# A minibinder against Legionella VirK

The starting design is a 64-residue minibinder that lays a short helix and one face of its sheet against the Legionella protein VirK.

Target sequence: MLKKIIFPVLALFPLAIQAAELKTFPEVAQAVSAGKDLVFVVSLQDCDASLGNIRVSVKPNALMLIADKRVTASDRHFTLDEPGYSGTAVYDYAKFNINADGSAELHMTIMDAKDYHPFSSRKINCELAKGMKVFSLS

Starting binder: MTLEEFKEKYKDREFVQAISQKDLNGDTFFLALDKDGDVFVFDKDGNEQYSRHAAFSFIISLPQ

In silico complex, binder last:
């Protein structure tokens, strides 16, 4: 007489890798010090209500922690097709600053790719975890 | 064309924001944002142009 052996199937649920929001300067500073990849998401309307409902998402290719008081991040994109500059080689340069008090800034510059002459620039003041959010990808 | 004429021409696109700017030659062009967050570029006559990275130009050009 054969007994039925029922093996419990242990379901292995894959752990979902999720971006974690870093809501405070110490969390952002720690992630930079740990060499983590960061994504900056700026909701412009939450920085300045007069700006449009536009969201900018950037994975900066350079990150610095300066004097345990400021995180800076930057990204630079080459283009020949910048509106208003067609046929001129430019860089779209974005610089992010996050200060220890939670204040934050986005500096945008369109610059000539040959000599870095700034054609146009803008500074947008934000706040960490409000208009400027930072996510760790790991 | 004027920004007002542009907005009337493209009223059916339901752009949520539109601005005019000058290119390096002093010619007018238009930038417009739709509800999906896409930015579109138009020449002085209101003809749509190819665009990449148009959001950067749009953001930098918004009134302060």
């Amino acid at each position: 007489m054969l007994k039925k052996i029922i093996f419990p199937v242990l379901a292995l649920f894959p752990l979902a890798i999720q971006a974690a929001e870093l809501k405070t300067f110490p969390e952002v500073a720690q992630a930079v010090s740990a060499g983590k990849d960061l994504v900056f998401v700026v909701s412009l309307q939450d920085c300045d209500a007069s700006l449009g409902n536009i969201r900018v998402s950037v994975k900066p290719n350079a990150l610095m922690l300066i004097a345990d008081k400021r995180v800076t991040a930057s990204d630079r994109h080459f283009t020949l097709d910048e509106p208003g500059y067609s046929g001129t080689a430019v860089y779209d340069y974005a610089k992010f600053n996050i200060n220890a008090d939670g204040s934050a800034e986005l500096h945008m510059t369109i610059m000539d790719a040959k000599d870095y002459h700034p054609f146009s620039s803008r500074k947008i003041n934000c706040e960490l975890a409000k208009g400027m959010k930072v996510f760790s990808l790991s | 064309m004027t920004l007002e004429e542009f907005k009337e021409k493209y009223k059916d696109r339901e752009f949520v924001q539109a601005i005019s700017q000058k290119d390096l030659n002093g010619d007018t062009f238009f930038l417009a944002l739709d509800k999906d967050g896409d930015v579109f570029v138009f020449d002085k006559d209101g003809n749509e142009q190819y665009s990449r990275h148009a959001a950067f130009s749009f953001i930098i050009s918004l009134p302060q």

The binder's second helix presents F56, I59 and I60 to a largely hydrophobic surface around VirK M108 and I110. On the binder's sheet, F29, L31 and V41 gather around the target loop containing P83 and G84, while its tail runs past VirK R122. Every structure and effect described here is computed, not measured. Each round mutates the parent, meaning the best design so far.

## The tail and the periphery

As a variant of the parent, L62Y is a weaker predicted binder. The leucine rests against VirK L51, with its backbone hydrogen-bonded to R122. The tyrosine variant cannot be placed reliably, so I can only suspect that the ring is too large for this spot.

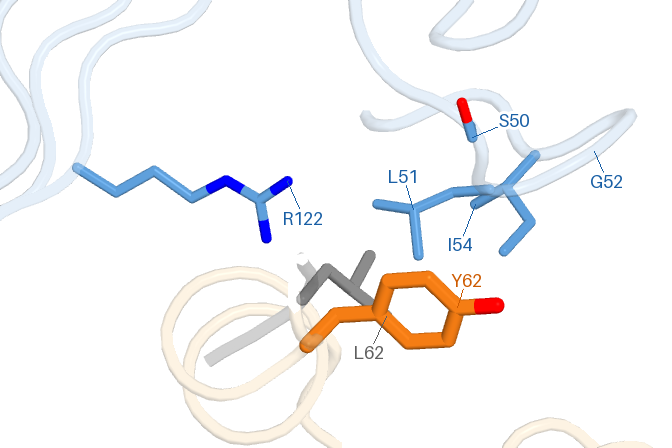
L62Y near VirK L51 and R122, with the old side chain in gray, the new one in orange and target residues in blue. In every panel, a dashed line is a polar contact in that particular model; the text follows the consensus of the predictions, so the two can differ.

The predicted effect of A54K on binding is a reduction. The alanine, in the second helix, just brushes VirK P83, whereas the lysine grazes VirK R55, V56 and S57. A long cationic side chain near an arginine may be unwelcome, and it finds no firm contact in return.

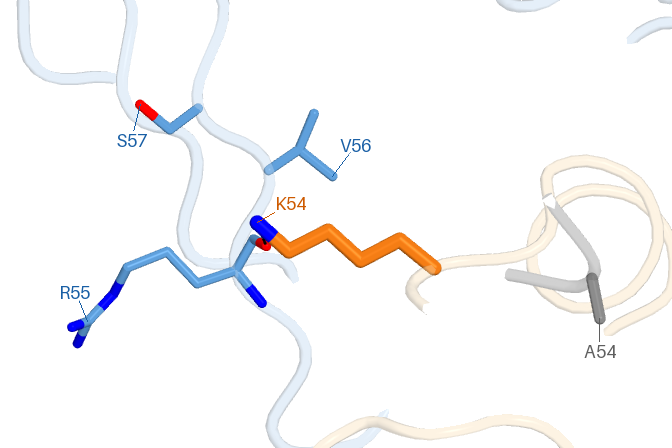
A54K near VirK R55, V56 and S57, with the old binder superposed on the new pose.

When E14G is introduced, predicted binding improves, and the mutation is carried forward. Neither residue at this loop position keeps any contact with VirK, and the binder's S57 actually loses its backbone hydrogen bond to VirK E82. The contacts don't explain the gain.

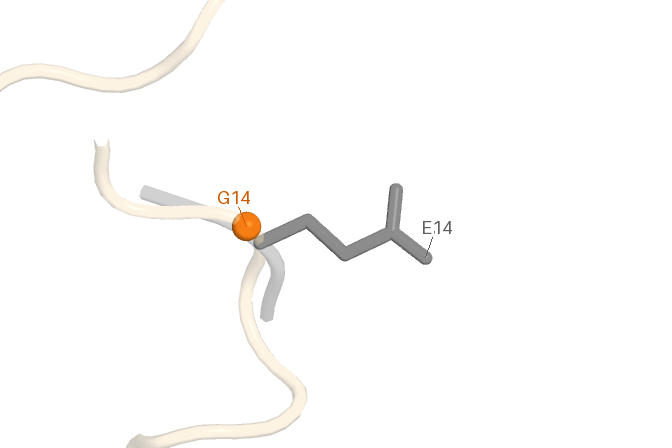
E14G, with no target residue close enough to be drawn.

## The sheet face

F29Y is expected to bind about as well as the parent, which stays unchanged. Both rings lie against VirK P83 and G84, so the added hydroxyl seems to matter little.

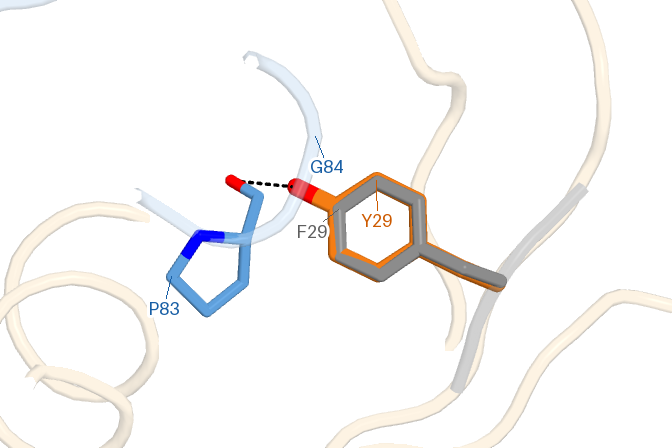
F29Y beside VirK P83 and G84.

The effect of L33F on modelled binding is a large reduction. The leucine reaches from the second strand to VirK I54, and with phenylalanine there is no dependable model of the complex. Both are hydrophobic, so size or shape is the likely problem.

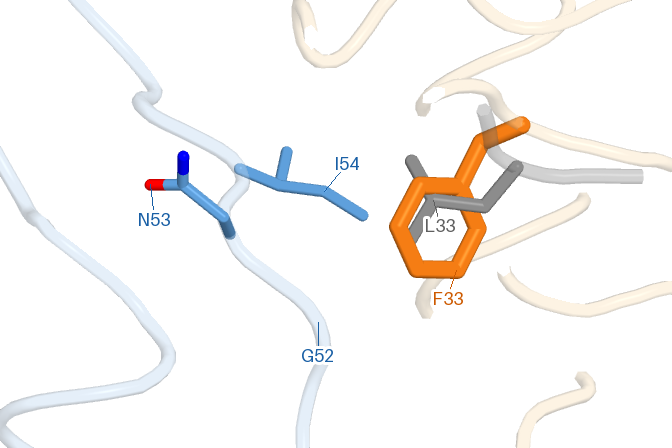
L33F beside VirK G52, N53 and I54.

When V41K enters the parent, predicted binding declines. Lysine, like valine, contacts VirK P83 from the third strand. Proline offers a nonpolar ring and nothing to balance a charge, which probably makes lysine the poorer partner.

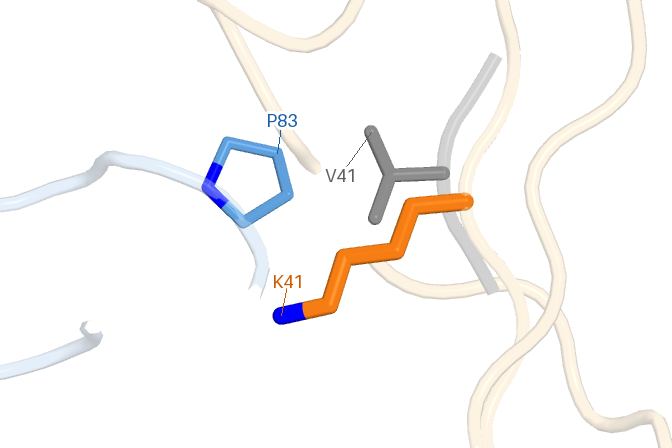
V41K beside VirK P83.

## The helix and the loop contacts

I60V is a stronger predicted binder than the parent and takes its place. Valine keeps the isoleucine's contacts with VirK M108, I110, S120 and S121 but gives up T109 and R122. The binder's I59 also loses its backbone hydrogen bond to R122. My inference is that the shorter side chain seats the helix more comfortably, even though it touches less.

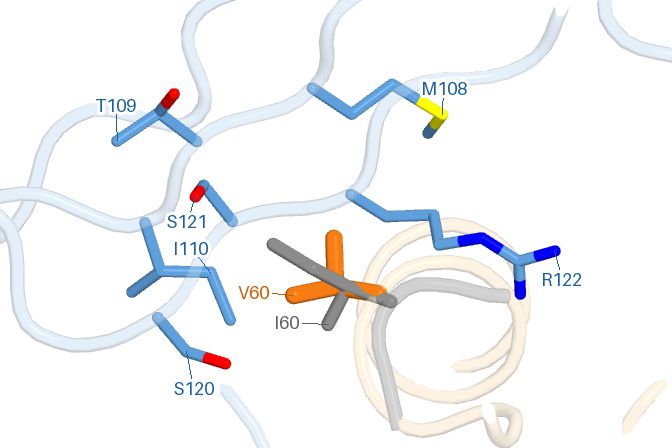
I60V against VirK M108, I110 and S120 through R122.

The computed effect of D23P is weaker binding. Either residue, in the first strand, touches VirK G84, but the neighboring binder residue L24 loses both its main-chain hydrogen bond with G84 and its contact with Y85. Proline's constrained backbone plausibly pulls that neighbor out of position.

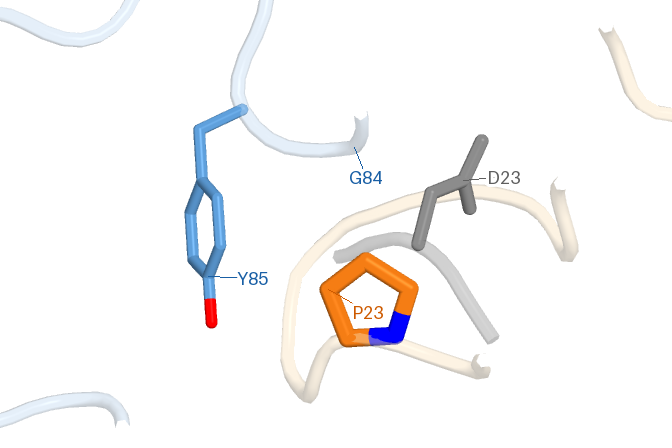
D23P near VirK G84 and Y85.

When H53N/L62V/P63I is introduced, predicted binding falls sharply. In the parent, the binder's H53 sits in the loop before the second helix and hydrogen-bonds to VirK T79 and D92; asparagine keeps T79 but loses D92. In the tail, V62 retains the backbone bond to VirK R122 and picks up L51, while I63 loses the proline's backbone bond to R122. The lost bonds may outweigh the added packing, but no single mutation can be blamed.

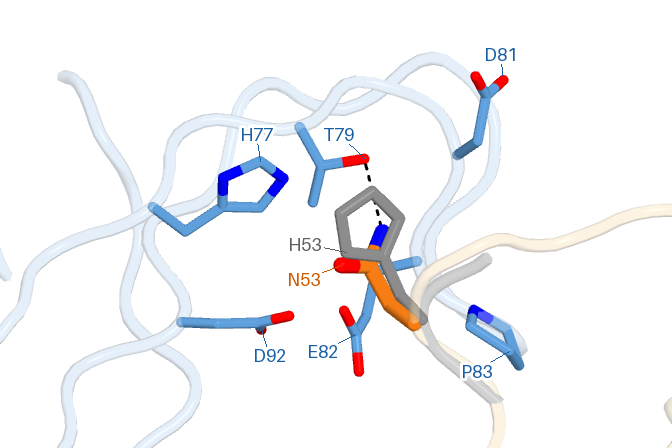
H53N among VirK H77, T79, E82 and D92.

Q17T/K35L/A54V is expected to be a much weaker binder than the parent. Beforehand, Q17 in the first strand skims VirK S50 and G52, the backbone of loop residue K35 bonds to VirK N53, and A54 lies lightly against P83. The variant has no trustworthy pose, leaving the cause unresolved.

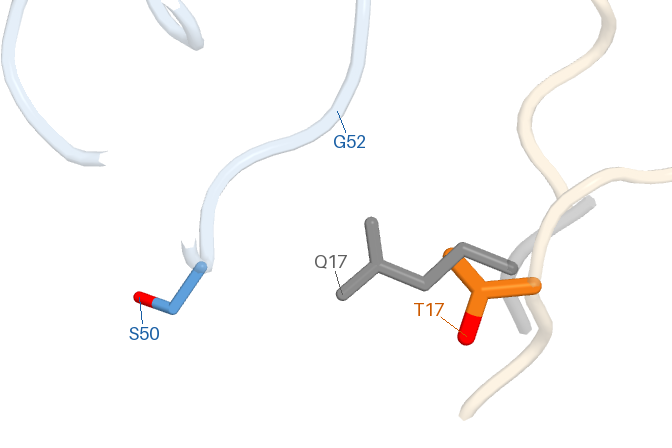
Q17T near VirK S50 and G52, with the variant superposed on the earlier design's pose.

## Along the second helix

The predicted effect of F56H is a large loss of binding. The phenylalanine nestles among VirK D92, Y93, M108, T109 and I110, and the histidine variant fails to dock convincingly. A smaller, more polar ring presumably cannot replace that broad hydrophobic contact.

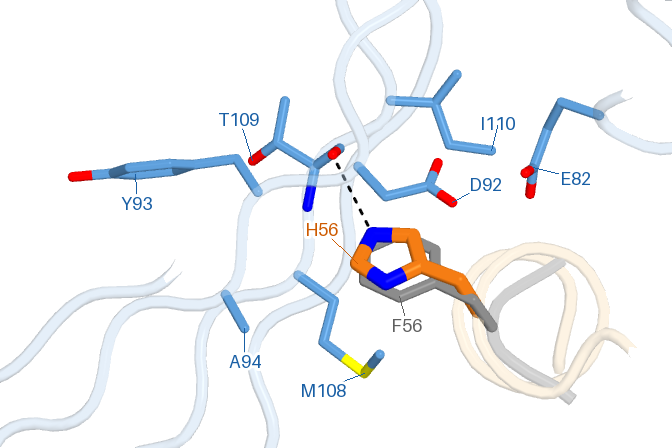
F56H among VirK D92, Y93, M108, T109 and I110.

With V60M in the parent, modelled binding declines. Methionine keeps the valine's contacts and reaches VirK R122 as well. Elsewhere, the binder's S57 gains hydrogen bonds to VirK E82 and P83, but its S51 leaves P83 and its H53 loses the bond to D92. Since isoleucine also trails valine, extra length here seems to disturb the fit.

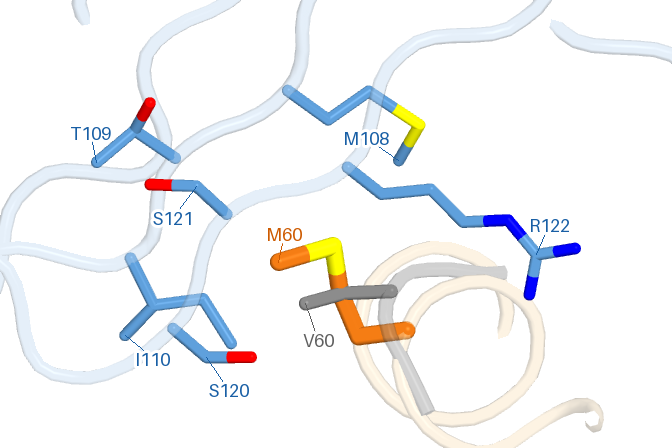
V60M against VirK M108, I110 and S120 through R122.

A54I is a far weaker predicted binder than the parent. In place of the alanine's light touch on P83, isoleucine only grazes VirK I54 and R55. The binder's L31 and R52 move onto P83, while its S51 loses both that contact and a hydrogen bond to the VirK D81 backbone. Taken with the lysine result, this suggests that bulk at binder position 54 shifts the interface unfavorably.

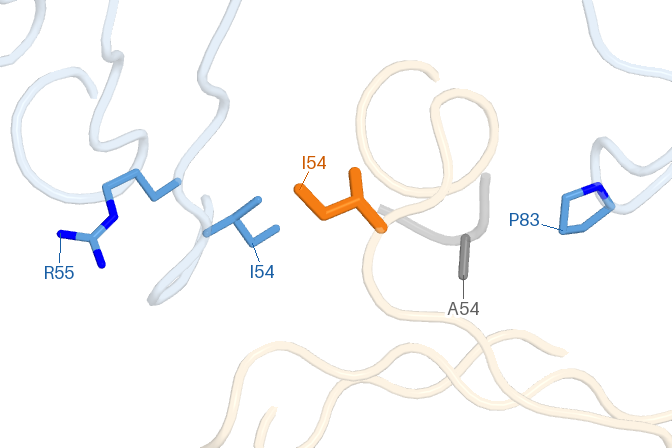
A54I near VirK I54, R55 and P83.

## Around the target's P83 loop

The effect of L24A/S51I/Q64L on computed binding is a steep reduction. In the parent, L24 engages VirK G84 and Y85, S51 bonds to the D81 backbone beside P83, and the terminal Q64 bonds to the S121 backbone beside R122. The mutations trim a hydrophobic contact and remove polar side chains. Any of that could matter, but the variant's placement is too uncertain to tell.

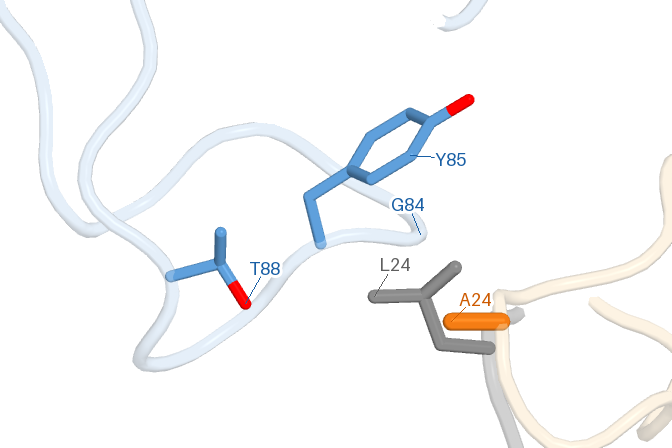
L24A near VirK G84, Y85 and T88.

When F29E/G37S/F56G is introduced, predicted binding drops heavily. F29 had covered VirK P83 and G84, G37 in the third strand had skimmed VirK N53, and F56 had filled the site by M108. No credible complex emerges. Given the histidine result, losing F56 could be enough, although the other mutations may contribute.

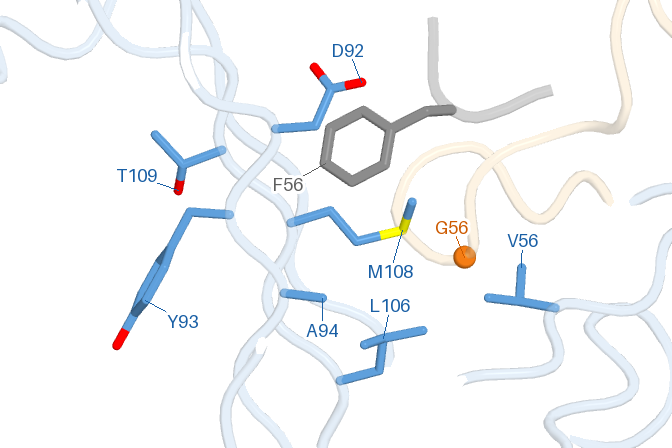
F56G near VirK Y93, M108 and T109, with the variant superposed on the earlier design's pose.

F29Y/V41Y/H53D is a stronger predicted binder and becomes the parent. Y29 keeps VirK P83 and G84, Y41 keeps P83, and the binder's L31 regains contact with that proline. Aromatic rings generally suit proline well. The binder's D53 retains the hydrogen bond to VirK T79 and trades D92 for H77, though its charge now lies close to the acidic E82 and D92. F29Y alone was neutral on an earlier parent, which hints at the other mutations, but neither is tested alone.

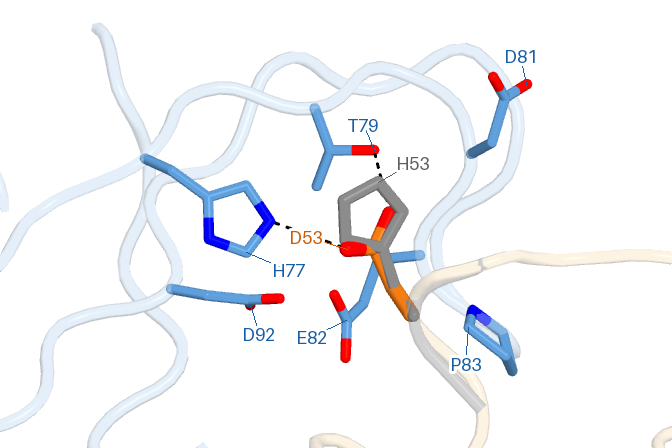
H53D among VirK H77, T79, E82 and D92.

## What VirK wants from a binder

The best design overall carries E14G/F29Y/V41Y/H53D/I60V. It has a confidently modelled interface and is predicted to bind far better than the start.

Final binder: MTLEEFKEKYKDRGFVQAISQKDLNGDTYFLALDKDGDVFYFDKDGNEQYSRDAAFSFIVSLPQ

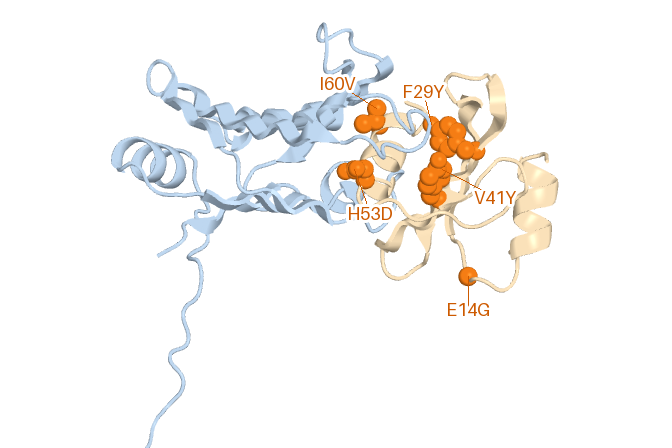
The final complex, with VirK in pale blue, the binder in pale orange and side chains that differ from the start as orange spheres.

The predictions favor a closely fitted hydrophobic helix against VirK M108 and I110: phenylalanine at binder position 56, a compact valine at 60 and a small alanine at 54, with the unvaried I59 alongside. Around VirK P83 and G84, they accept either phenylalanine or tyrosine at binder position 29 and an uncharged residue at 41. They also favor keeping the binder's L24 backbone paired with G84. The best design has hydrogen-bonding side chains at binder positions 51 and 53, facing VirK D81, H77 and T79, though their individual worth is unproven.

The changes to avoid, on these predictions, are aromatic replacements for the binder's L33 and L62, bulk at 54, a polar ring at 56, longer side chains at 60, lysine at 41 and proline at 23.